Mutations in a nanobody designed against a Rhodococcus helical bundle protein

The target was the three-helix bundle dimerization domain-containing protein of Rhodococcus sp. B50, possibly a single domain of it.

Target sequence: MSDIYTDHEAHGLERAVASLVQQFPQLPETVVRQAVAEAVRAYQGRPIREFIPLFVERRARRALAADSH

Starting nanobody, numbered sequentially along the chain: QVQLVESGGGLVQAGGSLKVSCAASGRTSGIQAVAWFRQAPGKEREFVSGIFWDGRTFYADSVKGRFTISRDNTKNTVSLQMDSLKPEDTAVYYCAAHVYDADIGRPDDDFDYWGQGTQVTVSS

A model of the two together, with the target as the first chain:
Amino acid sequence: MSDIYTDHEAHGLERAVASLVQQFPQLPETVVRQAVAEAVRAYQGRPIREFIPLFVERRARRALAADSH
Amino acid sequence: QVQLVESGGGLVQAGGSLKVSCAASGRTSGIQAVAWFRQAPGKEREFVSGIFWDGRTFYADSVKGRFTISRDNTKNTVSLQMDSLKPEDTAVYYCAAHVYDADIGRPDDDFDYWGQGTQVTVSS
Repeated sequence: MSDIYTDHEAHGLERAVASLVQQFPQLPETVVRQAVAEAVRAYQGRPIREFIPLFVERRARRALAADSH
Repeated sequence: QVQLVESGGGLVQAGGSLKVSCAASGRTSGIQAVAWFRQAPGKEREFVSGIFWDGRTFYADSVKGRFTISRDNTKNTVSLQMDSLKPEDTAVYYCAAHVYDADIGRPDDDFDYWGQGTQVTVSS
């Protein structure tokens, strides 16, 4: 997920994971990270990368909320 | 939910300056980013500048060094200071907001709320 040329995107994605772990304390962090990784694939190729961590967090949150039933 | 209203547009001579503002109202606590876009007649809407809830800013290459995005003392108003204006900056300027928990049937990466726009005209 990370490399040196995308440090700001990588940090944003780690913040998204941390936020989601707090929102879903019943879920293992690995499950949260899987949802984030799936969401990242949905936004490959998007031109404005600075917003990607926000879009990813929302998409992953919706997926995690749906699975918790 | 969130309403966005732009203001501050107008007519200015090339080389001049103008400040446009985006006022947010409603359930604004979920706003995570605000961005400015612009659209000139016959052209596609293009990104201009954005600001995150944590204060980080970014700019399209065409406006770097000339435009400055800022948030006032509250998170409810975002402004774009436009200096060294050129005729090619002429456009309708729109603000848009991304919110944490928007669920309005749009699962994609687009911004959730948009203002009606404010006209900026730069005469040569």

All structures and binding outcomes below were computed, and none was measured in an experiment.

Mutant 1. The predicted outcome of F52->L with D112->S for engagement of the target was a loss relative to the starting design. In that design, F52 in CDR2 lay against target E50, F51 and L54, while D112 in CDR3 formed a salt bridge with target R58. The mutations shrank the first side chain and removed the charge from the second. The mutant could not be placed reliably on the target, and the two effects could not be separated. The starting design remained the incumbent.

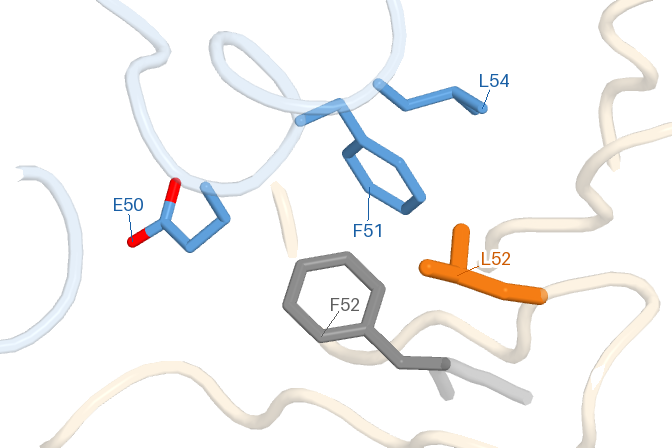
Binder F52->L beside target E50, F51 and L54, with the old side chain in gray, the new one in orange and target residues in blue. Only one of the repeated predictions is pictured each time, with dashes for its possible hydrogen bonds; a bond that most other predictions lack is treated as absent in the text.

Mutant 2. In predicted binding, the D112->E variant was impaired. Glutamate kept the negative charge that had paired with target R58 but carried it one methylene farther from the backbone, and no dependable binding mode emerged. Conserving the charge was evidently not enough at this CDR3 position, which suggested that side-chain geometry also mattered. The mutation was dropped.

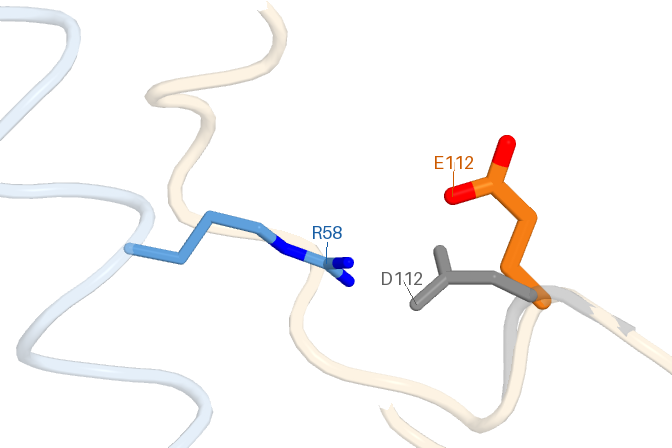
Binder D112->E near target R58, with the mutant overlaid on the incumbent's pose.

Mutant 3. The model indicated that D54->S, V99->A and D112->S together weakened the interface with the target. Binder D54 in CDR2 had made no consistent contact. V99 in CDR3 had hydrogen-bonded to target R58 through its backbone, which alanine could in principle also do, whereas serine could not reproduce the salt bridge from D112 to the same arginine. The mutant's position on the target was uncertain, and no single mutation could be held responsible. The incumbent stayed.

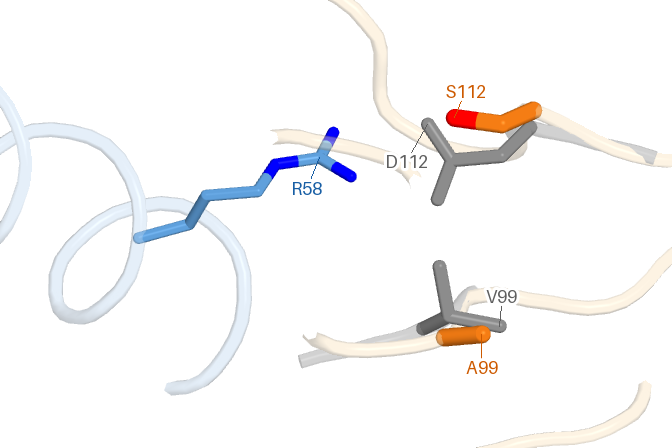
Binder V99->A and D112->S near target R58, with the mutant overlaid on the incumbent's pose.

Mutant 4. For F52->L, F58->V and Y100->K, the computed effect on engagement of the target was an improvement. In CDR2, L52 still rested on target E50 and F51 but no longer reached L54. Binder F58 had touched only target E50, whereas V58 also met I48 and F51. Compact aliphatic side chains may have fitted more easily around this largely hydrophobic patch, where a target loop runs into a helix.

In CDR3, Y100 had hydrogen-bonded to target Q23 and, through the backbone, to R61, while K100 merely grazed target S19. Elsewhere, binder H98 gained a hydrogen bond to target R58, and binder D110 gained one to target Y43. The benefit belonged to the set as a whole, and all three mutations were carried forward in the new incumbent.

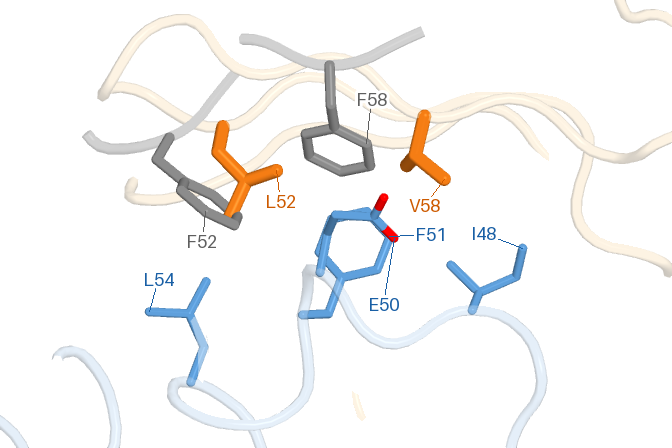
Binder F52->L and F58->V beside target I48, E50, F51 and L54.

Mutant 5. As modelled, the variant carrying I104->Y, D110->S and D112->Y was severely impaired in binding. All three sites lay in CDR3. I104 had only brushed target R62, but D110 had formed a salt bridge with target R46, a hydrogen bond with Y43 and a backbone hydrogen bond with R58, besides resting on F55. D112 had paired with target R58. No reliable complex was obtained. Removing both carboxylates from an arginine-rich surface was a plausible cause, although the added tyrosine bulk could also have contributed. The incumbent was retained.

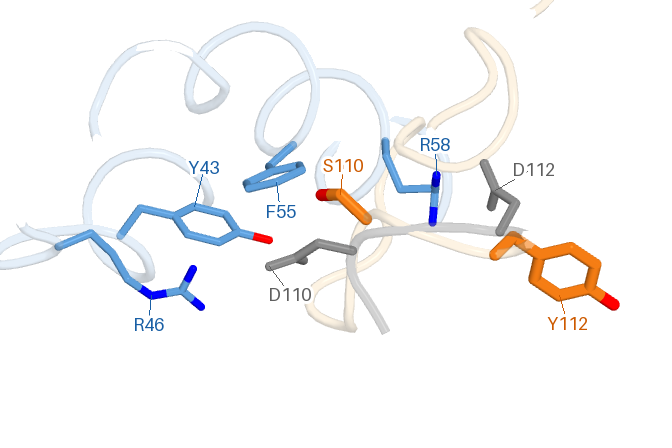
Binder D110->S and D112->Y near target Y43, R46, F55 and R58, with the mutant overlaid on the incumbent's pose.

Mutant 6. According to the model, L52->F with G105->A weakened the interface. The restored phenylalanine lay against target F51 and L54, giving up leucine's contact with E50, and neighbouring binder V58 lost its contact with F51. Position 105 in CDR3 had no persistent contact as either glycine or alanine, yet the contacts of its loop changed. Binder D103 and P107 gained backbone hydrogen bonds to target R62 and R58 respectively, and binder D108 met target R59, while D110 lost its bonds to target Y43 and R46. The new contacts apparently did not make up for those lost, and neither mutation was kept.

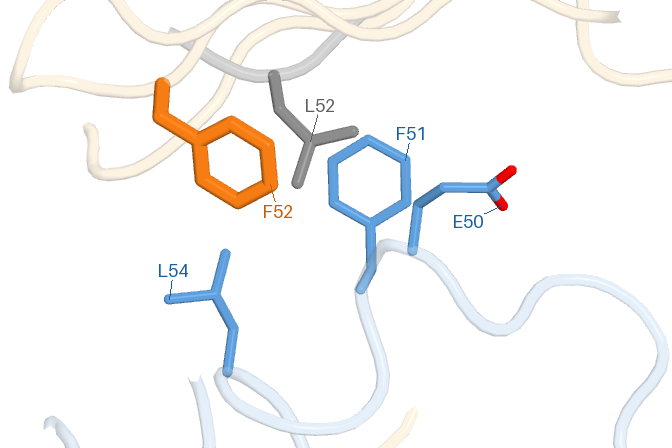
Binder L52->F beside target E50, F51 and L54.

Mutant 7. The predicted outcome of L52->F alone was a large loss of engagement. Leucine had sat against target E50 and F51, and with phenylalanine the model settled on no trustworthy arrangement. This isolated a preference for leucine in the incumbent, perhaps because a rigid ring fitted poorly there. The preference probably depended on the surrounding residues, since phenylalanine had been accommodated in the starting design and in mutant 6. L52 was retained.

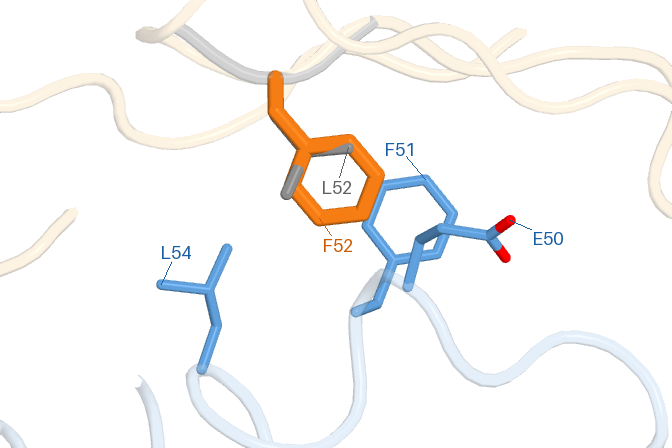
Binder L52->F near target E50, F51 and L54, with the mutant overlaid on the incumbent's pose.

Mutant 8. In computed binding, the I104->P variant was essentially unchanged. Isoleucine and proline each made only glancing contact with target R62. Proline restricts the backbone and lacks an amide hydrogen, so its acceptance suggested that this part of CDR3 then needed neither the amide nor the branched side chain. The incumbent kept I104.

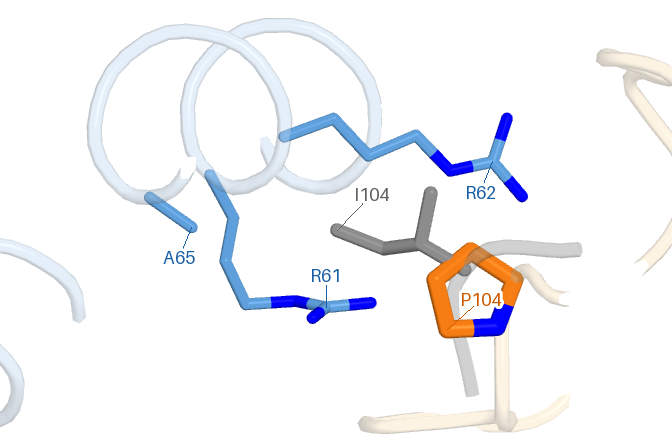
Binder I104->P near target R61, R62 and A65.

Mutant 9. The model indicated that Y59->R left the interface about as strong as before. Neither residue at this CDR2 position made lasting contact with the target, which probably explained why exchanging an aromatic ring for a positive charge mattered so little. The mutation was not adopted.

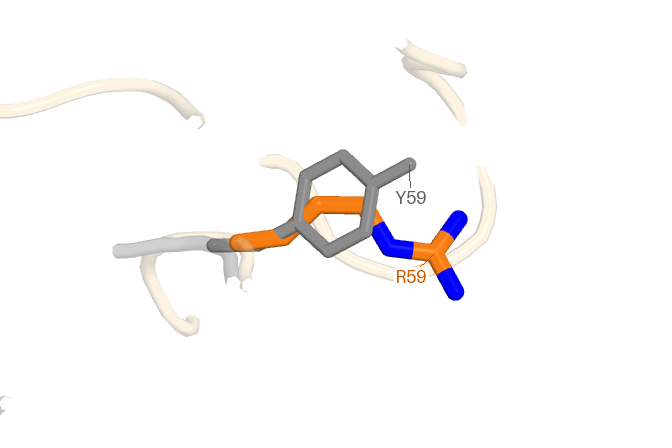
Binder Y59->R, with no target residue near enough to be drawn.

Mutant 10. For Q32->V with A35->V, the predicted effect on engagement was a loss. Both sites lay in CDR1. V32 rested on target L54 as glutamine had, and V35 pressed against target F51, which alanine had only skimmed. However, binder F111 lost its own contact with F51, and binder D101 came close to the like-charged target E57. The larger residue at 35 may have displaced F111, although the paired mutations left this unproven. The incumbent stayed.

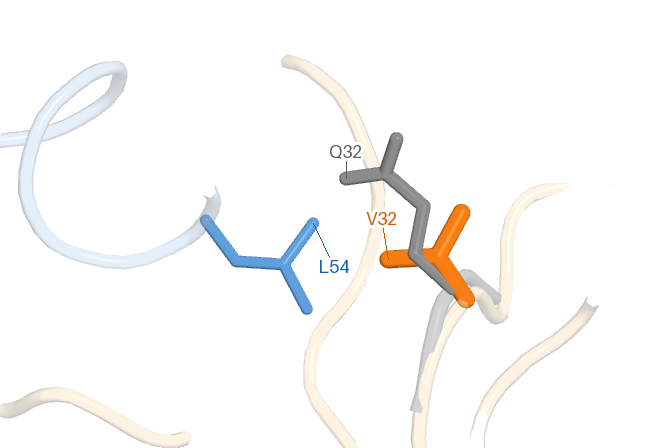
Binder Q32->V beside target L54.

Mutant 11. Binding of the H98->Q variant was predicted to be impaired. H98 in CDR3 had lain against L54, F55 and R58 on a target helix and had hydrogen-bonded to R58. Glutamine kept the packing with L54 and R58 but lost both F55 and the hydrogen bond, and binder L52 slipped from target E50. A flexible amide seemed a poor substitute for a flat ring that offered both a packing surface and a polar nitrogen. H98 was retained.

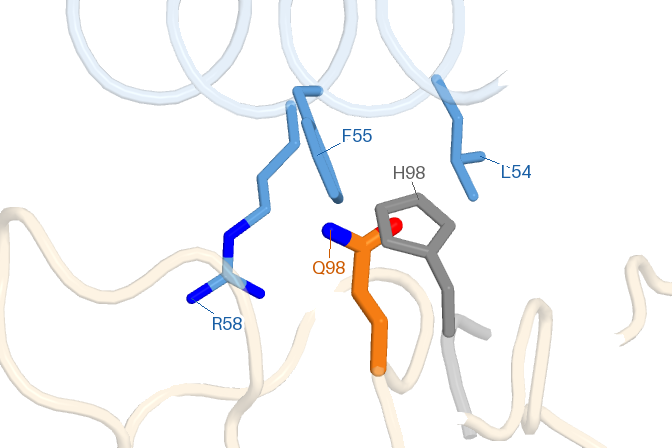
Binder H98->Q beside target L54, F55 and R58.

Mutant 12. In the model, H98->N weakened the interface. The shorter amide made only marginal contact with target L54, F55 and R58 and did not form histidine's hydrogen bond, while binder V58 lost its contact with target F51. Together with mutant 11, this suggested that the site needed the shape of the imidazole ring and that polarity alone was insufficient. The incumbent was unchanged.

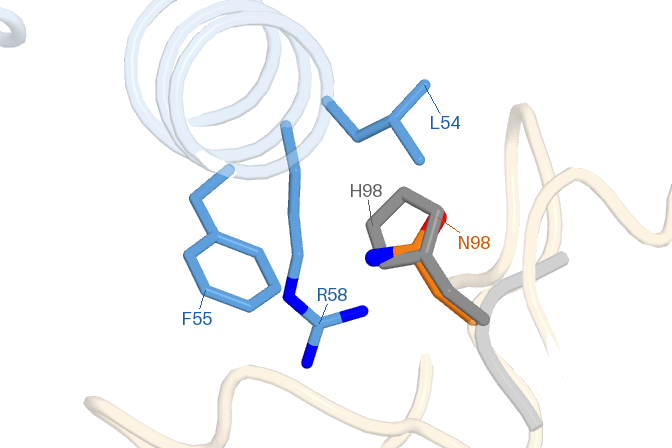
Binder H98->N beside target L54, F55 and R58.

Mutant 13. The computed outcome of D112->T for engagement of the target was a large loss. Threonine removed the salt bridge to target R58, and the nanobody could no longer be positioned with any certainty. A short, neutral, beta-branched side chain may have been unable to engage the arginine in some other way, but there were no new contacts against which to check this. The mutation was discarded.

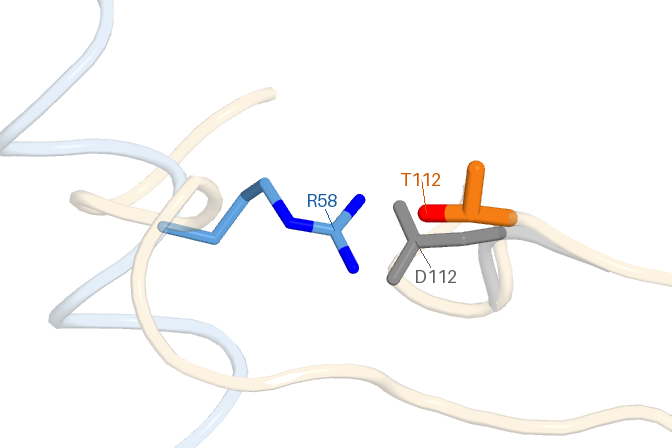
Binder D112->T near target R58, with the mutant overlaid on the incumbent's pose.

Mutant 14. In predicted binding, the D110->E variant was greatly improved. Glutamate preserved the salt bridge with R46 in the target loop and the packing on target F55, but gave up aspartate's hydrogen bond to target Y43 and its backbone hydrogen bond to R58. The contacts alone therefore did not explain the gain. One possibility was that the longer side chain reached R46 with less strain on CDR3. This mutant became the incumbent.

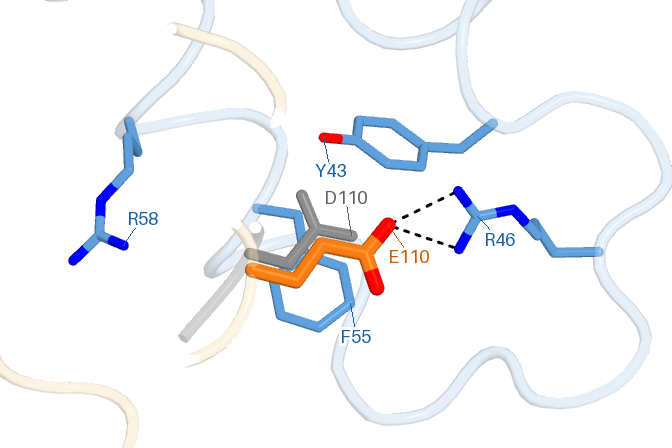
Binder D110->E beside target Y43, R46, F55 and R58.

Mutant 15. The model indicated that Q32->E with E110->D greatly weakened the interface. E32 in CDR1 still lay on target L54, now bringing a charge next to a hydrophobic side chain. D110 recovered the hydrogen bond to target Y43 while keeping R46 and F55. Because mutant 14 had isolated the advantage of glutamate at 110, the reversion probably accounted for much of the loss, and the effect of Q32->E remained unknown. Neither mutation was kept.

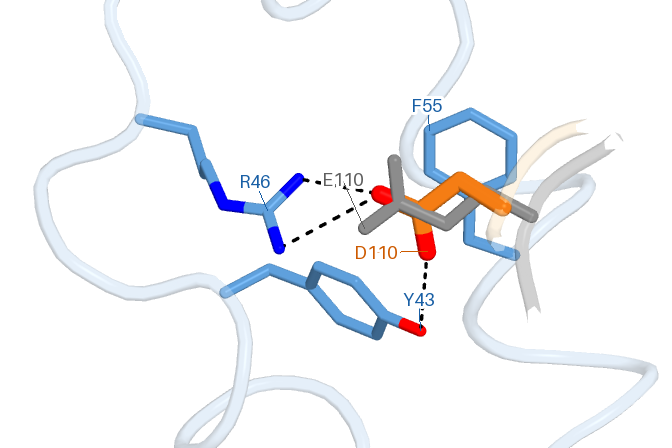
Binder E110->D beside target Y43, R46 and F55.

Mutant 16. For V58->N, R106->E and P107->E, the predicted effect on engagement was a large loss. In CDR2, N58 kept its contacts with target I48 and E50 and added a hydrogen bond to E50, but lost F51. In CDR3, E106 brushed target R62 much as arginine had. E107 packed against R62 and formed a salt bridge with it, where proline had only skimmed target R59 and R62. Binder E110 gained contact with target Y43, while binder D101 lost a salt bridge to target R61. The new polar bonds seemed not to repay the lost interactions, though the cost could not be assigned to one mutation. The incumbent stayed.

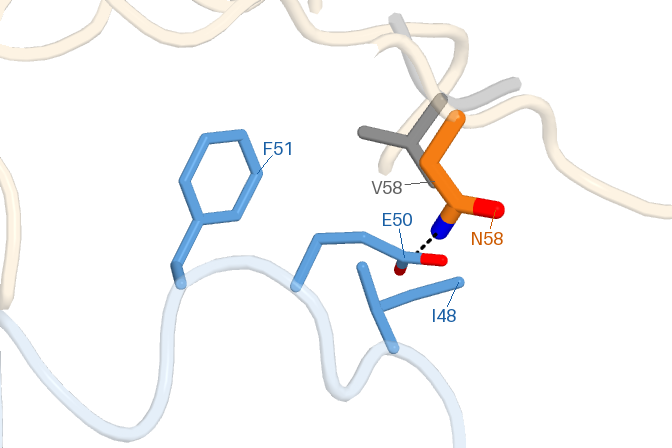
Binder V58->N beside target I48, E50 and F51.

Mutant 17. As computed, the variant carrying A102->D and D112->Q was greatly improved in binding. In CDR3, A102 had made only slight contact with target R58 and R62, whereas D102 formed a backbone hydrogen bond with R58. Q112 lay against R58 in place of the former salt bridge. Binder W53 gained packing on target R15, binder K100 and D101 gained hydrogen bonds to target S19 and Q23 respectively, and binder V99 lost its backbone bond to R58.

These dispersed changes suggested that CDR3 had reseated itself, perhaps helped by the new acid near the target's arginines. The salt bridge at 112 was thus dispensable in this setting, although neither mutation was tested alone. Both were carried forward in the new incumbent.

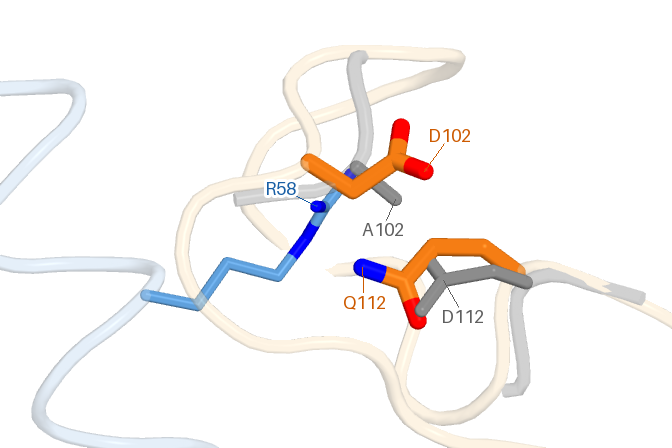
Binder A102->D and D112->Q beside target R58.

Mutant 18. According to the model, R56->Y, R106->Y and P107->Q together greatly weakened the interface. In CDR2, Y56 retained arginine's contact with target H8 and also reached E50. In CDR3, R106 had made a backbone hydrogen bond to target R58, which Y106 only grazed, and Q107 lost proline's packing on target R62. Binder K100 also lost a salt bridge to target E57. Replacing the proline and its neighbour may have unsettled the loop, but the mutations were not separated. The incumbent was retained.

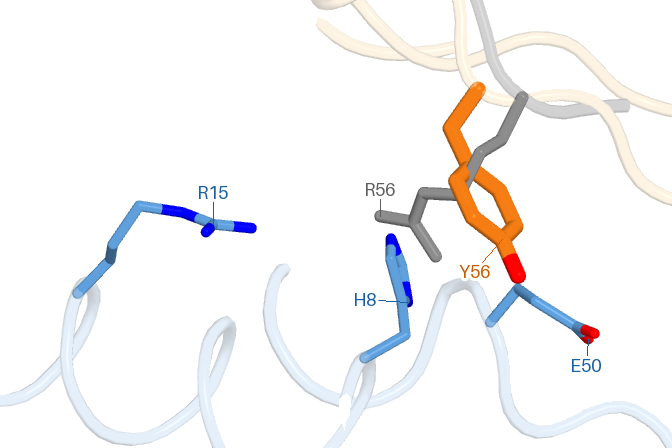
Binder R56->Y near target H8, R15 and E50.

Mutant 19. The predicted outcome of R56->T with D101->Y for engagement of the target was a loss. T56 in CDR2 kept the packing on target H8, added a hydrogen bond to it and touched E50, while binder L52 gained contact with target L54. In CDR3, D101 had hydrogen-bonded to target Q23 and formed a salt bridge with R61, despite lying near the like-charged E57. Y101 packed on Q23 and R61 and hydrogen-bonded to target S19, but could not supply the salt bridge. Binder K100 lost its bonds to S19 and E57, and binder D103 lost a backbone bond to target R62. Disruption of this polar network plausibly outweighed the gains, and the pair was not adopted.

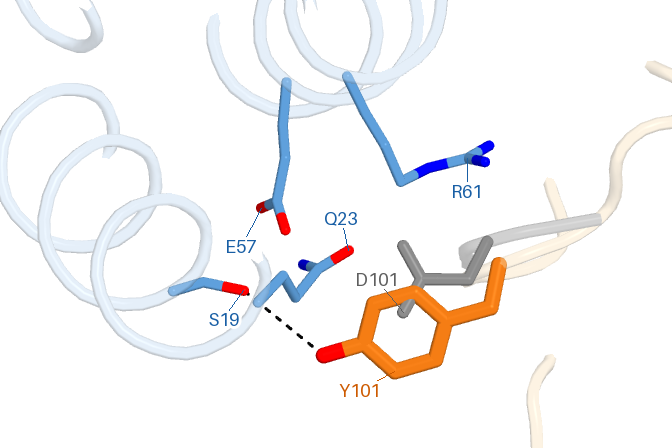
Binder D101->Y beside target S19, Q23, E57 and R61.

The best design overall was mutant 17, which carried F52->L, F58->V, Y100->K, A102->D, D110->E and D112->Q. It was predicted to bind far better than the starting nanobody, and its interface was modelled with confidence.

Final sequence: QVQLVESGGGLVQAGGSLKVSCAASGRTSGIQAVAWFRQAPGKEREFVSGILWDGRTVYADSVKGRFTISRDNTKNTVSLQMDSLKPEDTAVYYCAAHVKDDDIGRPDDEFQYWGQGTQVTVSS

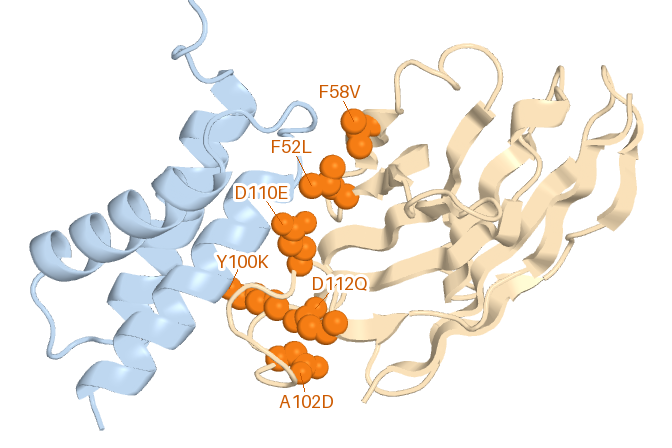
The whole final complex, with the target in pale blue, the binder in pale orange and side chains that differ from the start as orange spheres.

The predictions favored a binder that closely covered the target's hydrophobic patch of I48, F51, L54 and F55. Binder A33, framework F47, L52, V58 and F111 surrounded target F51, and binder Q32 rested on L54. Compact aliphatic residues suited positions 52 and 58, with the evidence strongest for leucine at 52. At 98, histidine was preferred to either amide for spanning target L54, F55 and R58.

Around that patch, the predictions favored an acidic CDR3 placed to meet the target's arginines. Glutamate at 110 paired with target R46, D101 with R61, and D103 with R61 and R62, while K100 met target S19 and E57. Backbone groups of binder D102, I104, R106 and D109 bonded to target R58, and P107 lay on R62. Binder W53 and R56 extended the interface to target R15 and H8. Glutamine at 112 was favored together with aspartate at 102, whereas glutamate or threonine alone at 112 was disfavored.

The predictions also argued against restoring phenylalanine at 52 or shortening E110. With less certainty, because the mutations came in combination, they argued against added bulk at 35, a polar residue at 58, and replacing D101 or the R106 and P107 pair. Additional hydrogen bonds or salt bridges did not in themselves improve predicted binding, and mutants that gained them while losing packing on target F51 or established CDR3 bonds often fared worse.